Interviewer: The target is the soluble pyridine nucleotide transhydrogenase of an Alphaproteobacteria bacterium, and the starting design is a 74-residue minibinder.

Target: MEQARIAMVHAFDLKYKTSIAPILPYGIYTIPECSAAGESEESLQKKGVAYLTGRASYGVNARGQIIGDDAGFLKLLFERDSMKLVGVHVIGEQATELIHIGLAGLLAKADVDLFIQACFNYPTLSELYKYAAYAALDARARSETLMGAGAG

Starting design: DDAEERRERVLDAVLEAVIKMREGDDLEEILKDVEKIQKDFAKYGSSPSDEIVDQTIAFVINIIKYYIKKKENQ

Predicted starting complex, target first:
């Protein structure tokens, strides 16, 4: 059942309210933990924004396997035309901490290449960002073949 | 509790550095500040939450370096 701890996540943005209000992260202390920042697929669809998803599973990540979390995943949403990061969604162990990497990317207006180049190969859950970025590039390549964009 | 506050202060500071970068502040100075934060935080324990904070700091450093290189190439 949903239990929002938005107040805890909002503690960071009291000073930065003007700069980051549209991308405020939030977390839910359920089992598994859930956290998100930026847009959702639903919000992008309502706005008519073409987007691509990149998804990476804890179950194939070395740290995720060590902690036994095979249900968790990280999902990145990129605007199709610019490939700028617009949304981050994490379900799994440490989701409420892991989200901050995505928040930094949202604040920096990072594109997909930054996640591939700047997210160095630590044997950690943060590698999910790199694999999700690669998955988004793969989705873009497939969509260019079909002349389609976004999750329709 | 005290570890939680420490993590929150560090995250706040490195995210503020990203905002300053976006606002056009001196990238070399911002990098120096965040690298000091990284070194200071590395002295603490290595709980799973601390590890993710370390990764967040490292990612912010890499963002700043990416944009320094990008400016040098323009």

How does it sit?

Designer: Every structure and outcome here is a computer prediction, not a measurement. The binder lays helices 1 and 3 against the target. On helix 1, Leu15, Val18 and Ile19 gather around the target's Leu107. On helix 3, Ile52 rests on the target's Gln94, Glu97 and Leu98, while Phe59 fills a hydrophobic patch including its Ile101, Leu114 and Phe115. This design is our first parent sequence, the one variants are compared with.

Interviewer: What affinity change is expected for Glu51→Trp + Phe59→Trp?

Designer: A large predicted decrease. Position 51 loses its salt bridge to the target's Arg63. Trp59 hydrogen-bonds to the backbone of the target's Ile101 but leaves Ala104, and the binder's Ser49 loses its hydrogen bond. The larger ring may fit poorly, though either swap could contribute.

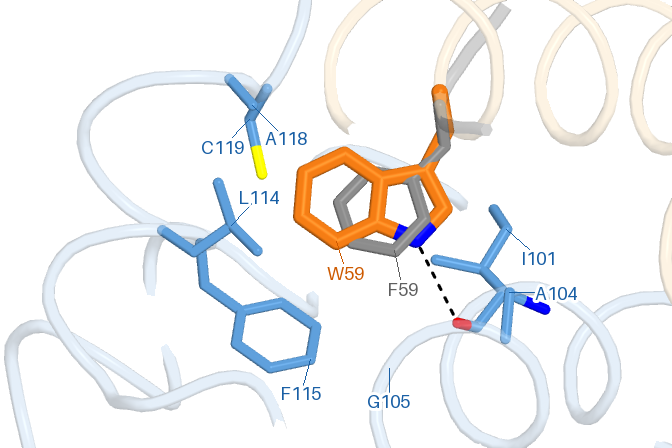
Phe59→Trp near the target's Ile101, Leu114 and Phe115, with the old side chain gray, the new one orange and target residues blue. Here and below, any dashes link polar atoms that lie close in one sampled model; some don't hold up in repeat predictions, and the text doesn't count them.

Interviewer: With Ser49→Thr + Val60→Asn, does the binder become less sticky?

Designer: Yes, far less, in the prediction, and no reliable pose emerges. Ser49 normally hydrogen-bonds to the target's Gln94, and Val60 grazes its Ala104. An added methyl might disturb the former, or a polar amide the latter.

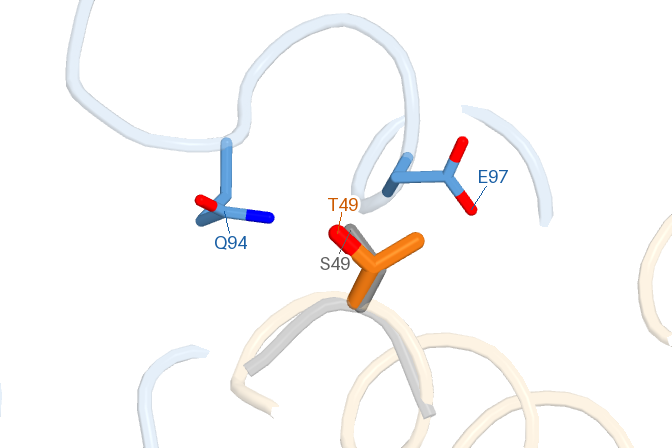
Ser49→Thr laid onto the parent's pose, beside the target's Gln94 and Glu97.

Interviewer: Characterise the effect of Asp12→Trp + Ile63→Val.

Designer: Unfavourable: predicted binding suffers. Trp12 trades a salt bridge with the target's Lys15 for packing on its Met8, Val9 and Phe12, and the binder's Glu16 takes over the bridge. Val63 keeps the target's Leu114 but loses Ala104 and Ala108, so the shorter side chain may leave a gap.

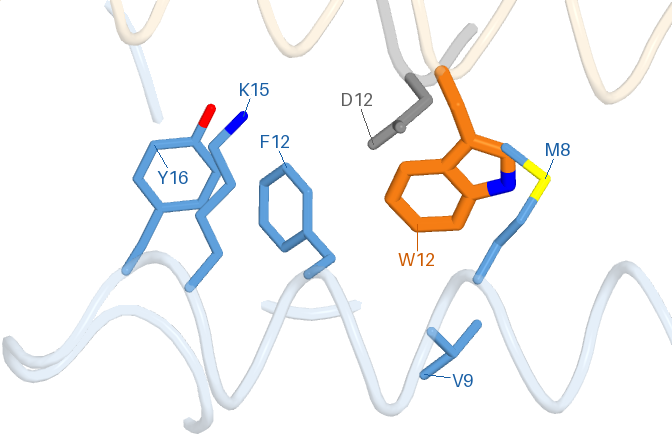
Asp12→Trp beside the target's Met8, Val9, Phe12 and Lys15.

Interviewer: Is Asp12→Phe + Ile52→Thr + Phe59→Asn a weaker or stronger partner?

Designer: Much weaker, the model suggests, with no dependable placement. Asp12's charge goes, and both Ile52 and Phe59 become smaller and polar, which plausibly strips helix 3 of its hydrophobic grip.

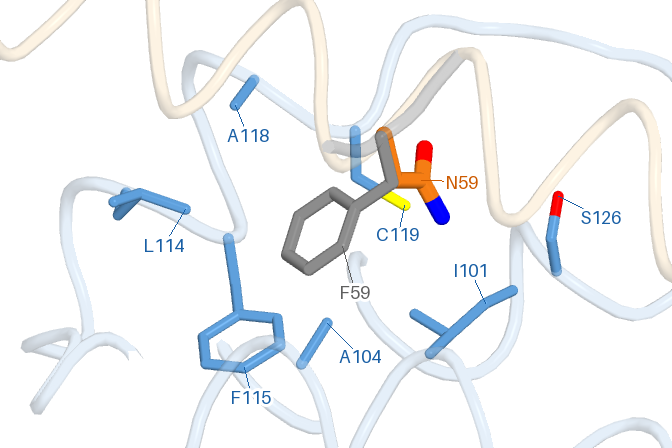
Phe59→Asn laid onto the parent's pose, near the target's Ile101, Leu114 and Phe115.

Interviewer: Would Gln55→Arg + Ile63→Ala outcompete the parent sequence?

Designer: No, it is predicted to lose badly, and its position is uncertain. Gln55 normally lies against the target's Thr124 and hydrogen-bonds to Ser126. Arginine may be too long there, while alanine gives up most of Ile63's packing surface.

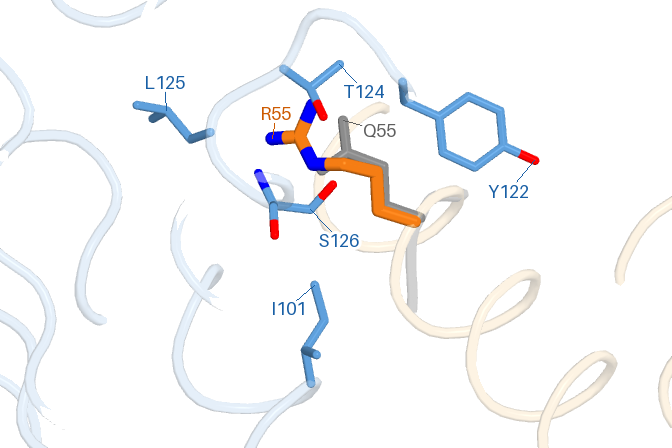
Gln55→Arg laid onto the parent's pose, near the target's Thr124 and Ser126.

Interviewer: After Glu16→Lys + Ile52→Arg, how well does it bind?

Designer: Probably far less well, and the model cannot place it convincingly. The binder's Glu16, which hydrogen-bonds to the target's Tyr16, reverses charge. Arg52 might look suited to the target's Glu97, but replaces a compact group packed against Leu98.

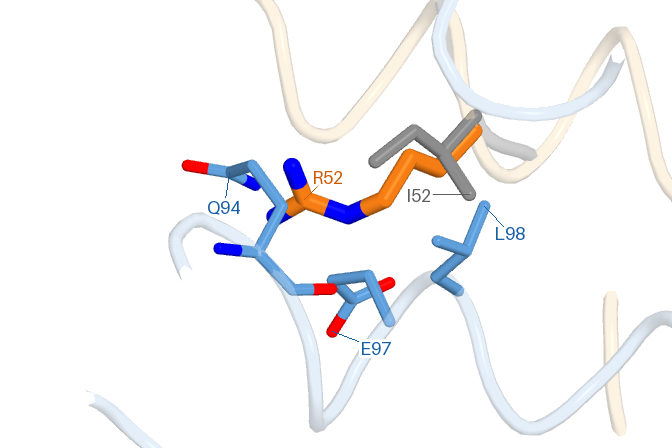
Ile52→Arg laid onto the parent's pose, by the target's Gln94, Glu97 and Leu98.

Interviewer: What change is expected for Glu51→Leu + Val60→Ile?

Designer: None to speak of in predicted affinity, so the parent sequence stays. Ile60 sits more fully on the target's Ala104, while the salt bridge to its Arg63 and Phe59's contact with its Leu114 disappear. Either that bridge matters little or the changes cancel.

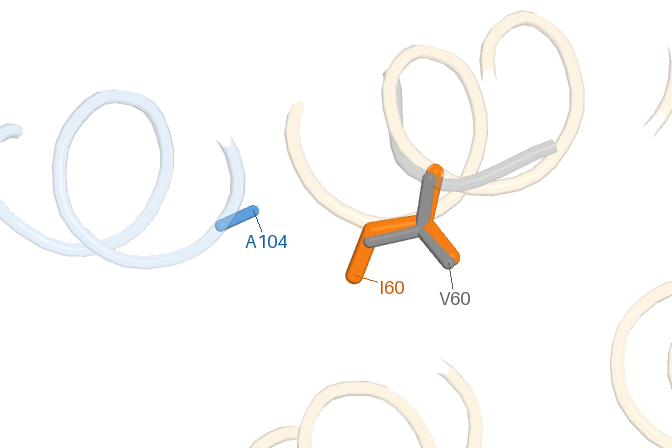
Val60→Ile beside the target's Ala104.

Interviewer: Does Ile19→Leu + Gln55→Asp make it less sticky?

Designer: No, it is predicted to be stickier, and becomes the parent sequence. Asp55 keeps the hydrogen bond to the target's Ser126 and adds bonds to Thr124 and to Asn121, including its backbone. Leu19 only brushes the target's Leu107, losing Tyr16 and Ile20. I infer that the short carboxylate suits this loop's hydrogen-bond donors, although the swaps are not separated.

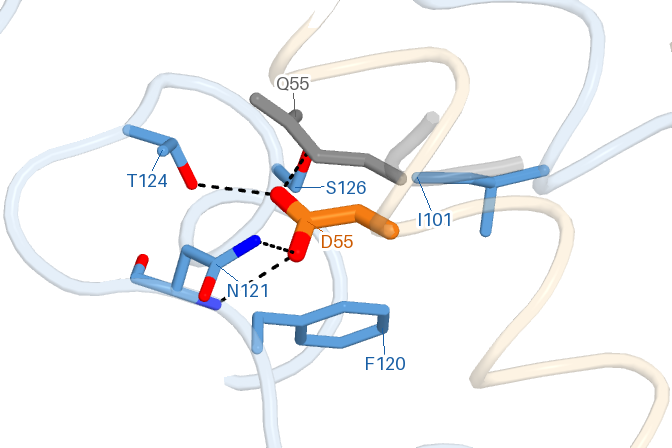
Gln55→Asp among the target's Phe120, Asn121, Thr124 and Ser126.

Interviewer: Characterise Ile52→Arg + Thr56→Ser + Tyr67→Met.

Designer: Strongly unfavourable for predicted binding, with no trustworthy pose. Besides replacing Ile52, it trims Thr56, which packs on the target's His100 and Ile101, and removes Tyr67's hydrogen bond to the backbone of the target's Ala108. Any of these could matter.

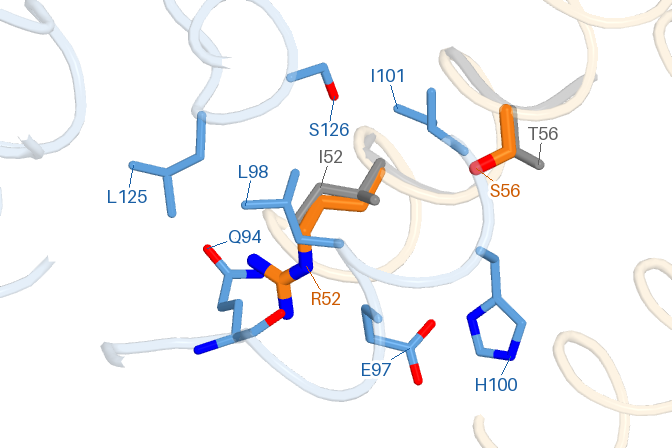
Ile52→Arg + Thr56→Ser laid onto the parent's pose, near the target's Glu97, Leu98, His100 and Ile101.

Interviewer: Is Asp55→Glu + Phe59→Glu weaker or stronger?

Designer: Far weaker, by prediction, and without a settled pose. Glu55 keeps the charge but may overshoot Asp55's partners. Glu59 would put a charge on the target's hydrophobic patch, where shedding water is costly.

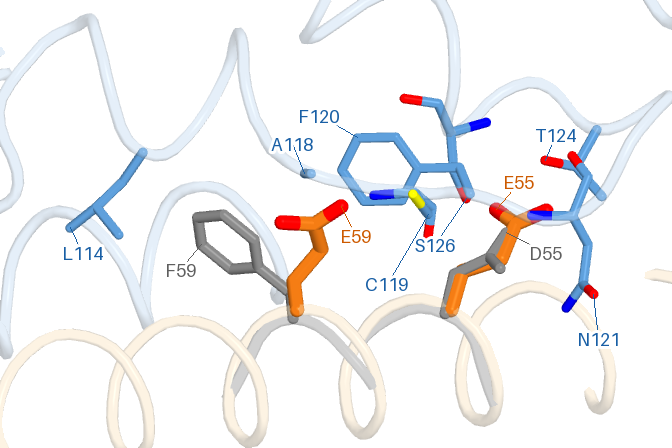
Asp55→Glu + Phe59→Glu laid onto the parent's pose, near the target's Leu114, Phe120, Asn121 and Ser126.

Interviewer: Would Ile52→Glu + Val60→Met + Tyr66→Phe outcompete the parent sequence?

Designer: No, the model puts it far behind and finds no secure placement. Glu52 would bring like charge toward the target's Glu97. Met60 also adds length near the target's Ala104, and position 66, normally on its Leu114, loses a hydroxyl.

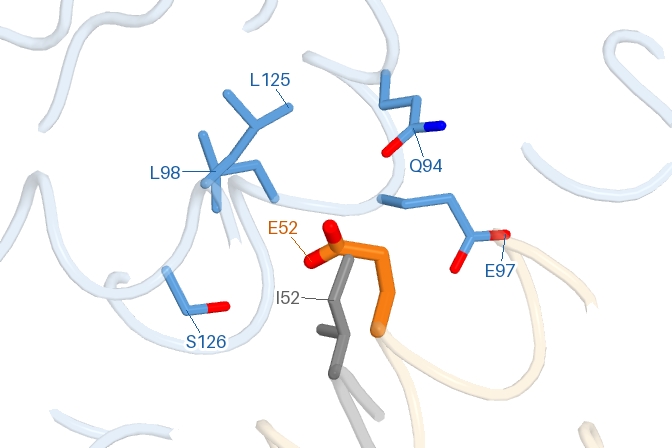
Ile52→Glu near the target's Gln94, Glu97 and Leu98.

Interviewer: How well does it bind after Glu8→Met + Thr56→Ala?

Designer: Much less well, the prediction says. Met8 gains only a glancing touch on the target's His100. Ala56 leaves that histidine and scarcely reaches Ile101, while the binder's Glu51 and Ile63 also lose contacts. Threonine's branch probably fills space that alanine cannot.

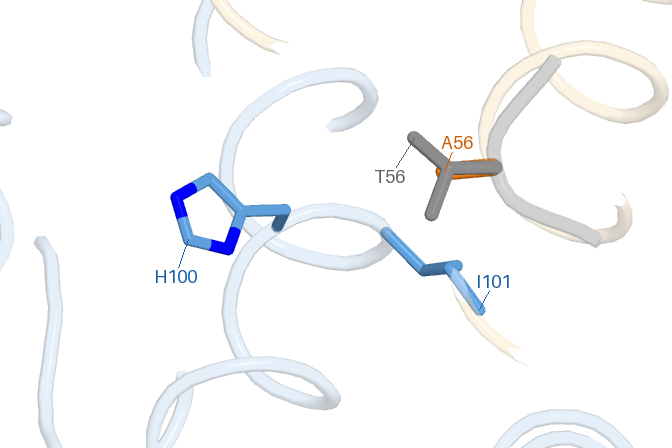
Thr56→Ala beside the target's His100 and Ile101.

Interviewer: What affinity change is expected for Leu11→His + Lys65→Arg?

Designer: A predicted increase, making this the parent sequence. His11 still packs on the target's His100, as leucine did, but adds hydrogen bonds to it and to Glu97. The binder's Arg7 also gains a salt bridge to Glu97. Position 65 makes no lasting target contact either way, so histidine's polar ring is the likelier cause.

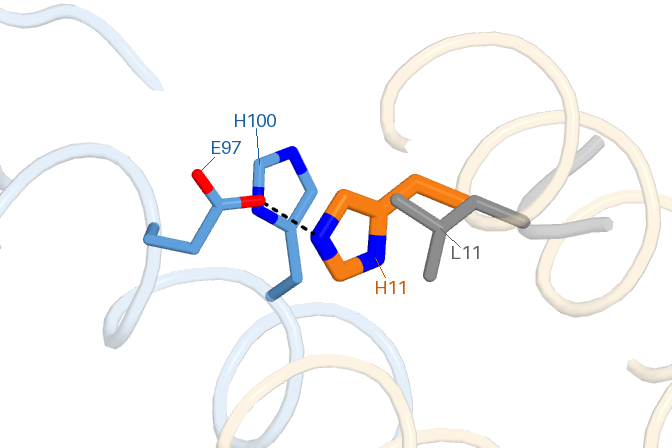
Leu11→His beside the target's Glu97 and His100.

Interviewer: With Ile52→Val + Val60→Phe, is it less sticky?

Designer: Yes, much less, as modelled, and the pose is unreliable. Valine may underfill Ile52's place against the target's Leu98, or phenylalanine may crowd the target's Ala104.

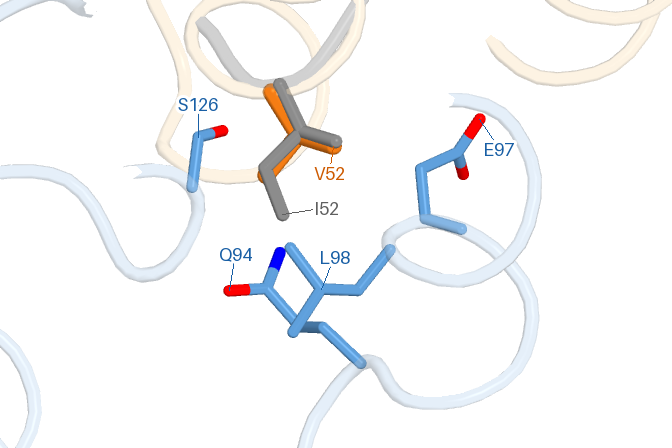
Ile52→Val laid onto the parent's pose, by the target's Gln94, Glu97 and Leu98.

Interviewer: Characterise His11→Leu + Arg22→Met.

Designer: Neutral: predicted binding is essentially unaltered, and neither swap is kept. Leu11 gives up the histidine's hydrogen bonds. Met22 leaves the target's Ile20 and Leu107 to pack on Ala108 and Lys109, removing a positive charge near that lysine. That relief may offset the loss.

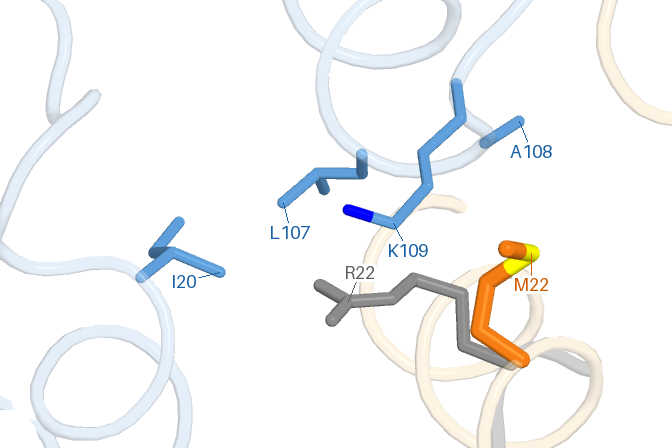
Arg22→Met near the target's Ile20, Leu107, Ala108 and Lys109.

Interviewer: Is Pro48→Glu + Ala58→Leu a weaker or stronger partner?

Designer: Apparently neither, by prediction, so the parent sequence stands. Pro48 only skims the target's Gln94, whereas Glu48 lies against its Arg63 but near the like-charged Glu93. Leu58 newly reaches the target's Cys119. Extra contact alone seems insufficient.

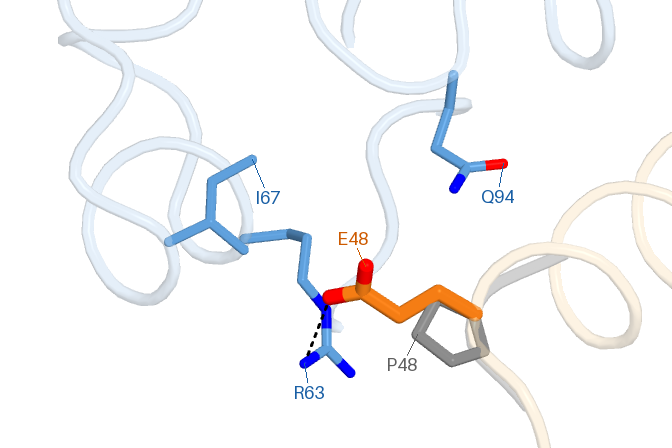
Pro48→Glu near the target's Arg63, Ile67 and Gln94.

Interviewer: Would Asp12→Gln + Arg22→Met + Asn62→Leu outcompete the parent sequence?

Designer: Yes, it is predicted to, and takes its place. Met22 again avoids repulsion from the target's Lys109, this time with His11 retained. Leu62 packs on the target's Leu114, Gln117 and Ala118, a largely nonpolar surface the parent's asparagine only skirts. Position 12 stays peripheral. Better packing and less repulsion plausibly share the credit.

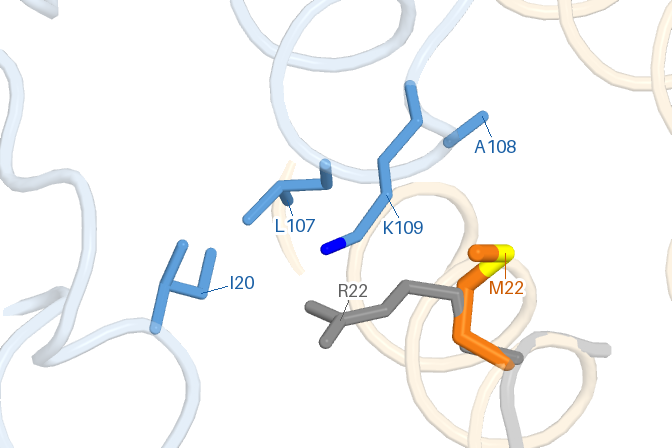
Arg22→Met beside the target's Leu107, Ala108 and Lys109.

Interviewer: After Leu15→Met + Ile52→Phe + Phe59→Ile, how well does it bind?

Designer: Far less well, in the model. Met15 exchanges the target's Tyr16 for His100, and Phe52 adds its Leu125. Ile59, however, loses the target's Ile101, Phe115 and Ala118, and the binder's His11 and Ser49 lose hydrogen bonds. Hydrophobic character without the matching shape appears inadequate.

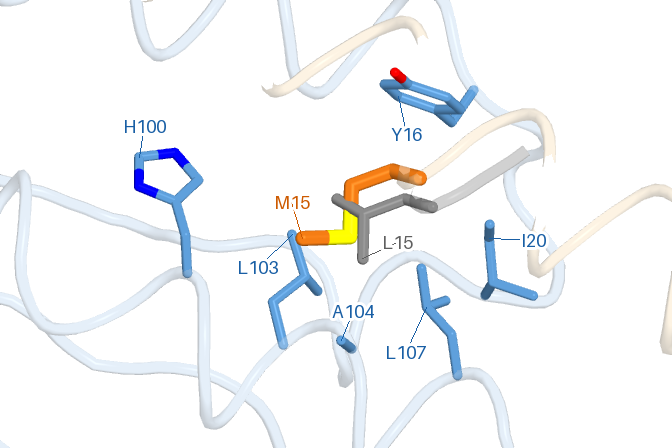
Leu15→Met among the target's Tyr16, His100, Leu103, Ala104 and Leu107.

Interviewer: What change is expected for Asp55→Lys + Leu62→Met?

Designer: A large drop in predicted affinity. Met62 keeps leucine's partners, but Lys55 merely rests on the target's Ser126, with all of aspartate's hydrogen bonds gone. Lysine cannot accept those bonds, making it the likelier culprit.

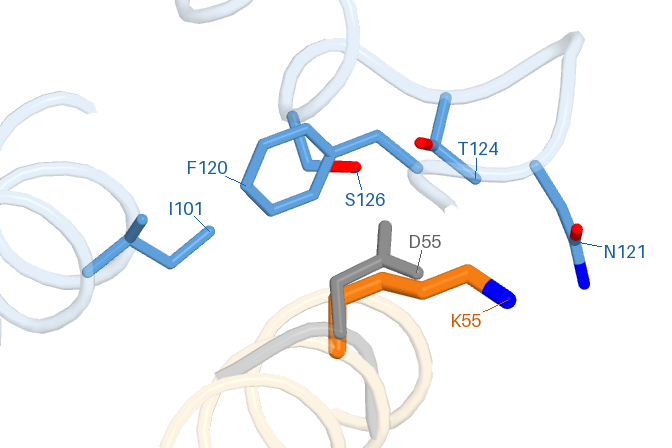
Asp55→Lys near the target's Asn121, Thr124 and Ser126.

Interviewer: Which design is best overall?

Designer: The one carrying Leu11→His + Asp12→Gln + Ile19→Leu + Arg22→Met + Gln55→Asp + Asn62→Leu + Lys65→Arg. It is predicted to bind far better than the start, with a confidently modelled interface.

Final design: DDAEERRERVHQAVLEAVLKMMEGDDLEEILKDVEKIQKDFAKYGSSPSDEIVDDTIAFVILIIRYYIKKKENQ

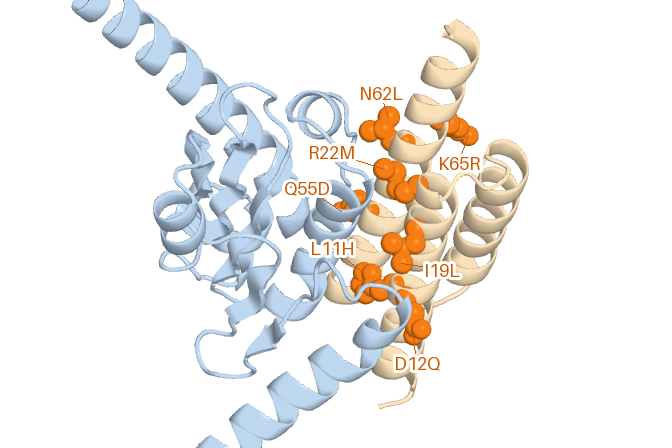
The final complex, with the target pale blue, the binder pale orange and side chains that differ from the start as orange spheres.

Interviewer: What does this target want from a binder?

Designer: The predictions favour a closely fitted hydrophobic core bordered by specific polar contacts, though the swaps come in groups, so each preference is an inference. On helix 3, keep Ile52, Thr56, Phe59 and Ile63, which cover the target from Leu98 to Phe120. Position 55 favours a short hydrogen-bond acceptor, aspartate, for the target's Asn121, Thr124 and Ser126. Position 62 suits leucine against the target's Leu114 and Ala118.

On helix 1, the predictions favour nonpolar residues at 15, 18 and 19 around the target's Leu107, histidine at 11 for its Glu97 and His100, and uncharged methionine at 22 beside its Lys109. Binder positions 48, 51 and 58 look more tolerant.

Avoid charging or resizing 52 and 59, shrinking 56 or 63, and placing long charged side chains at 55. At 60, only valine and isoleucine appear in designs predicted to hold up.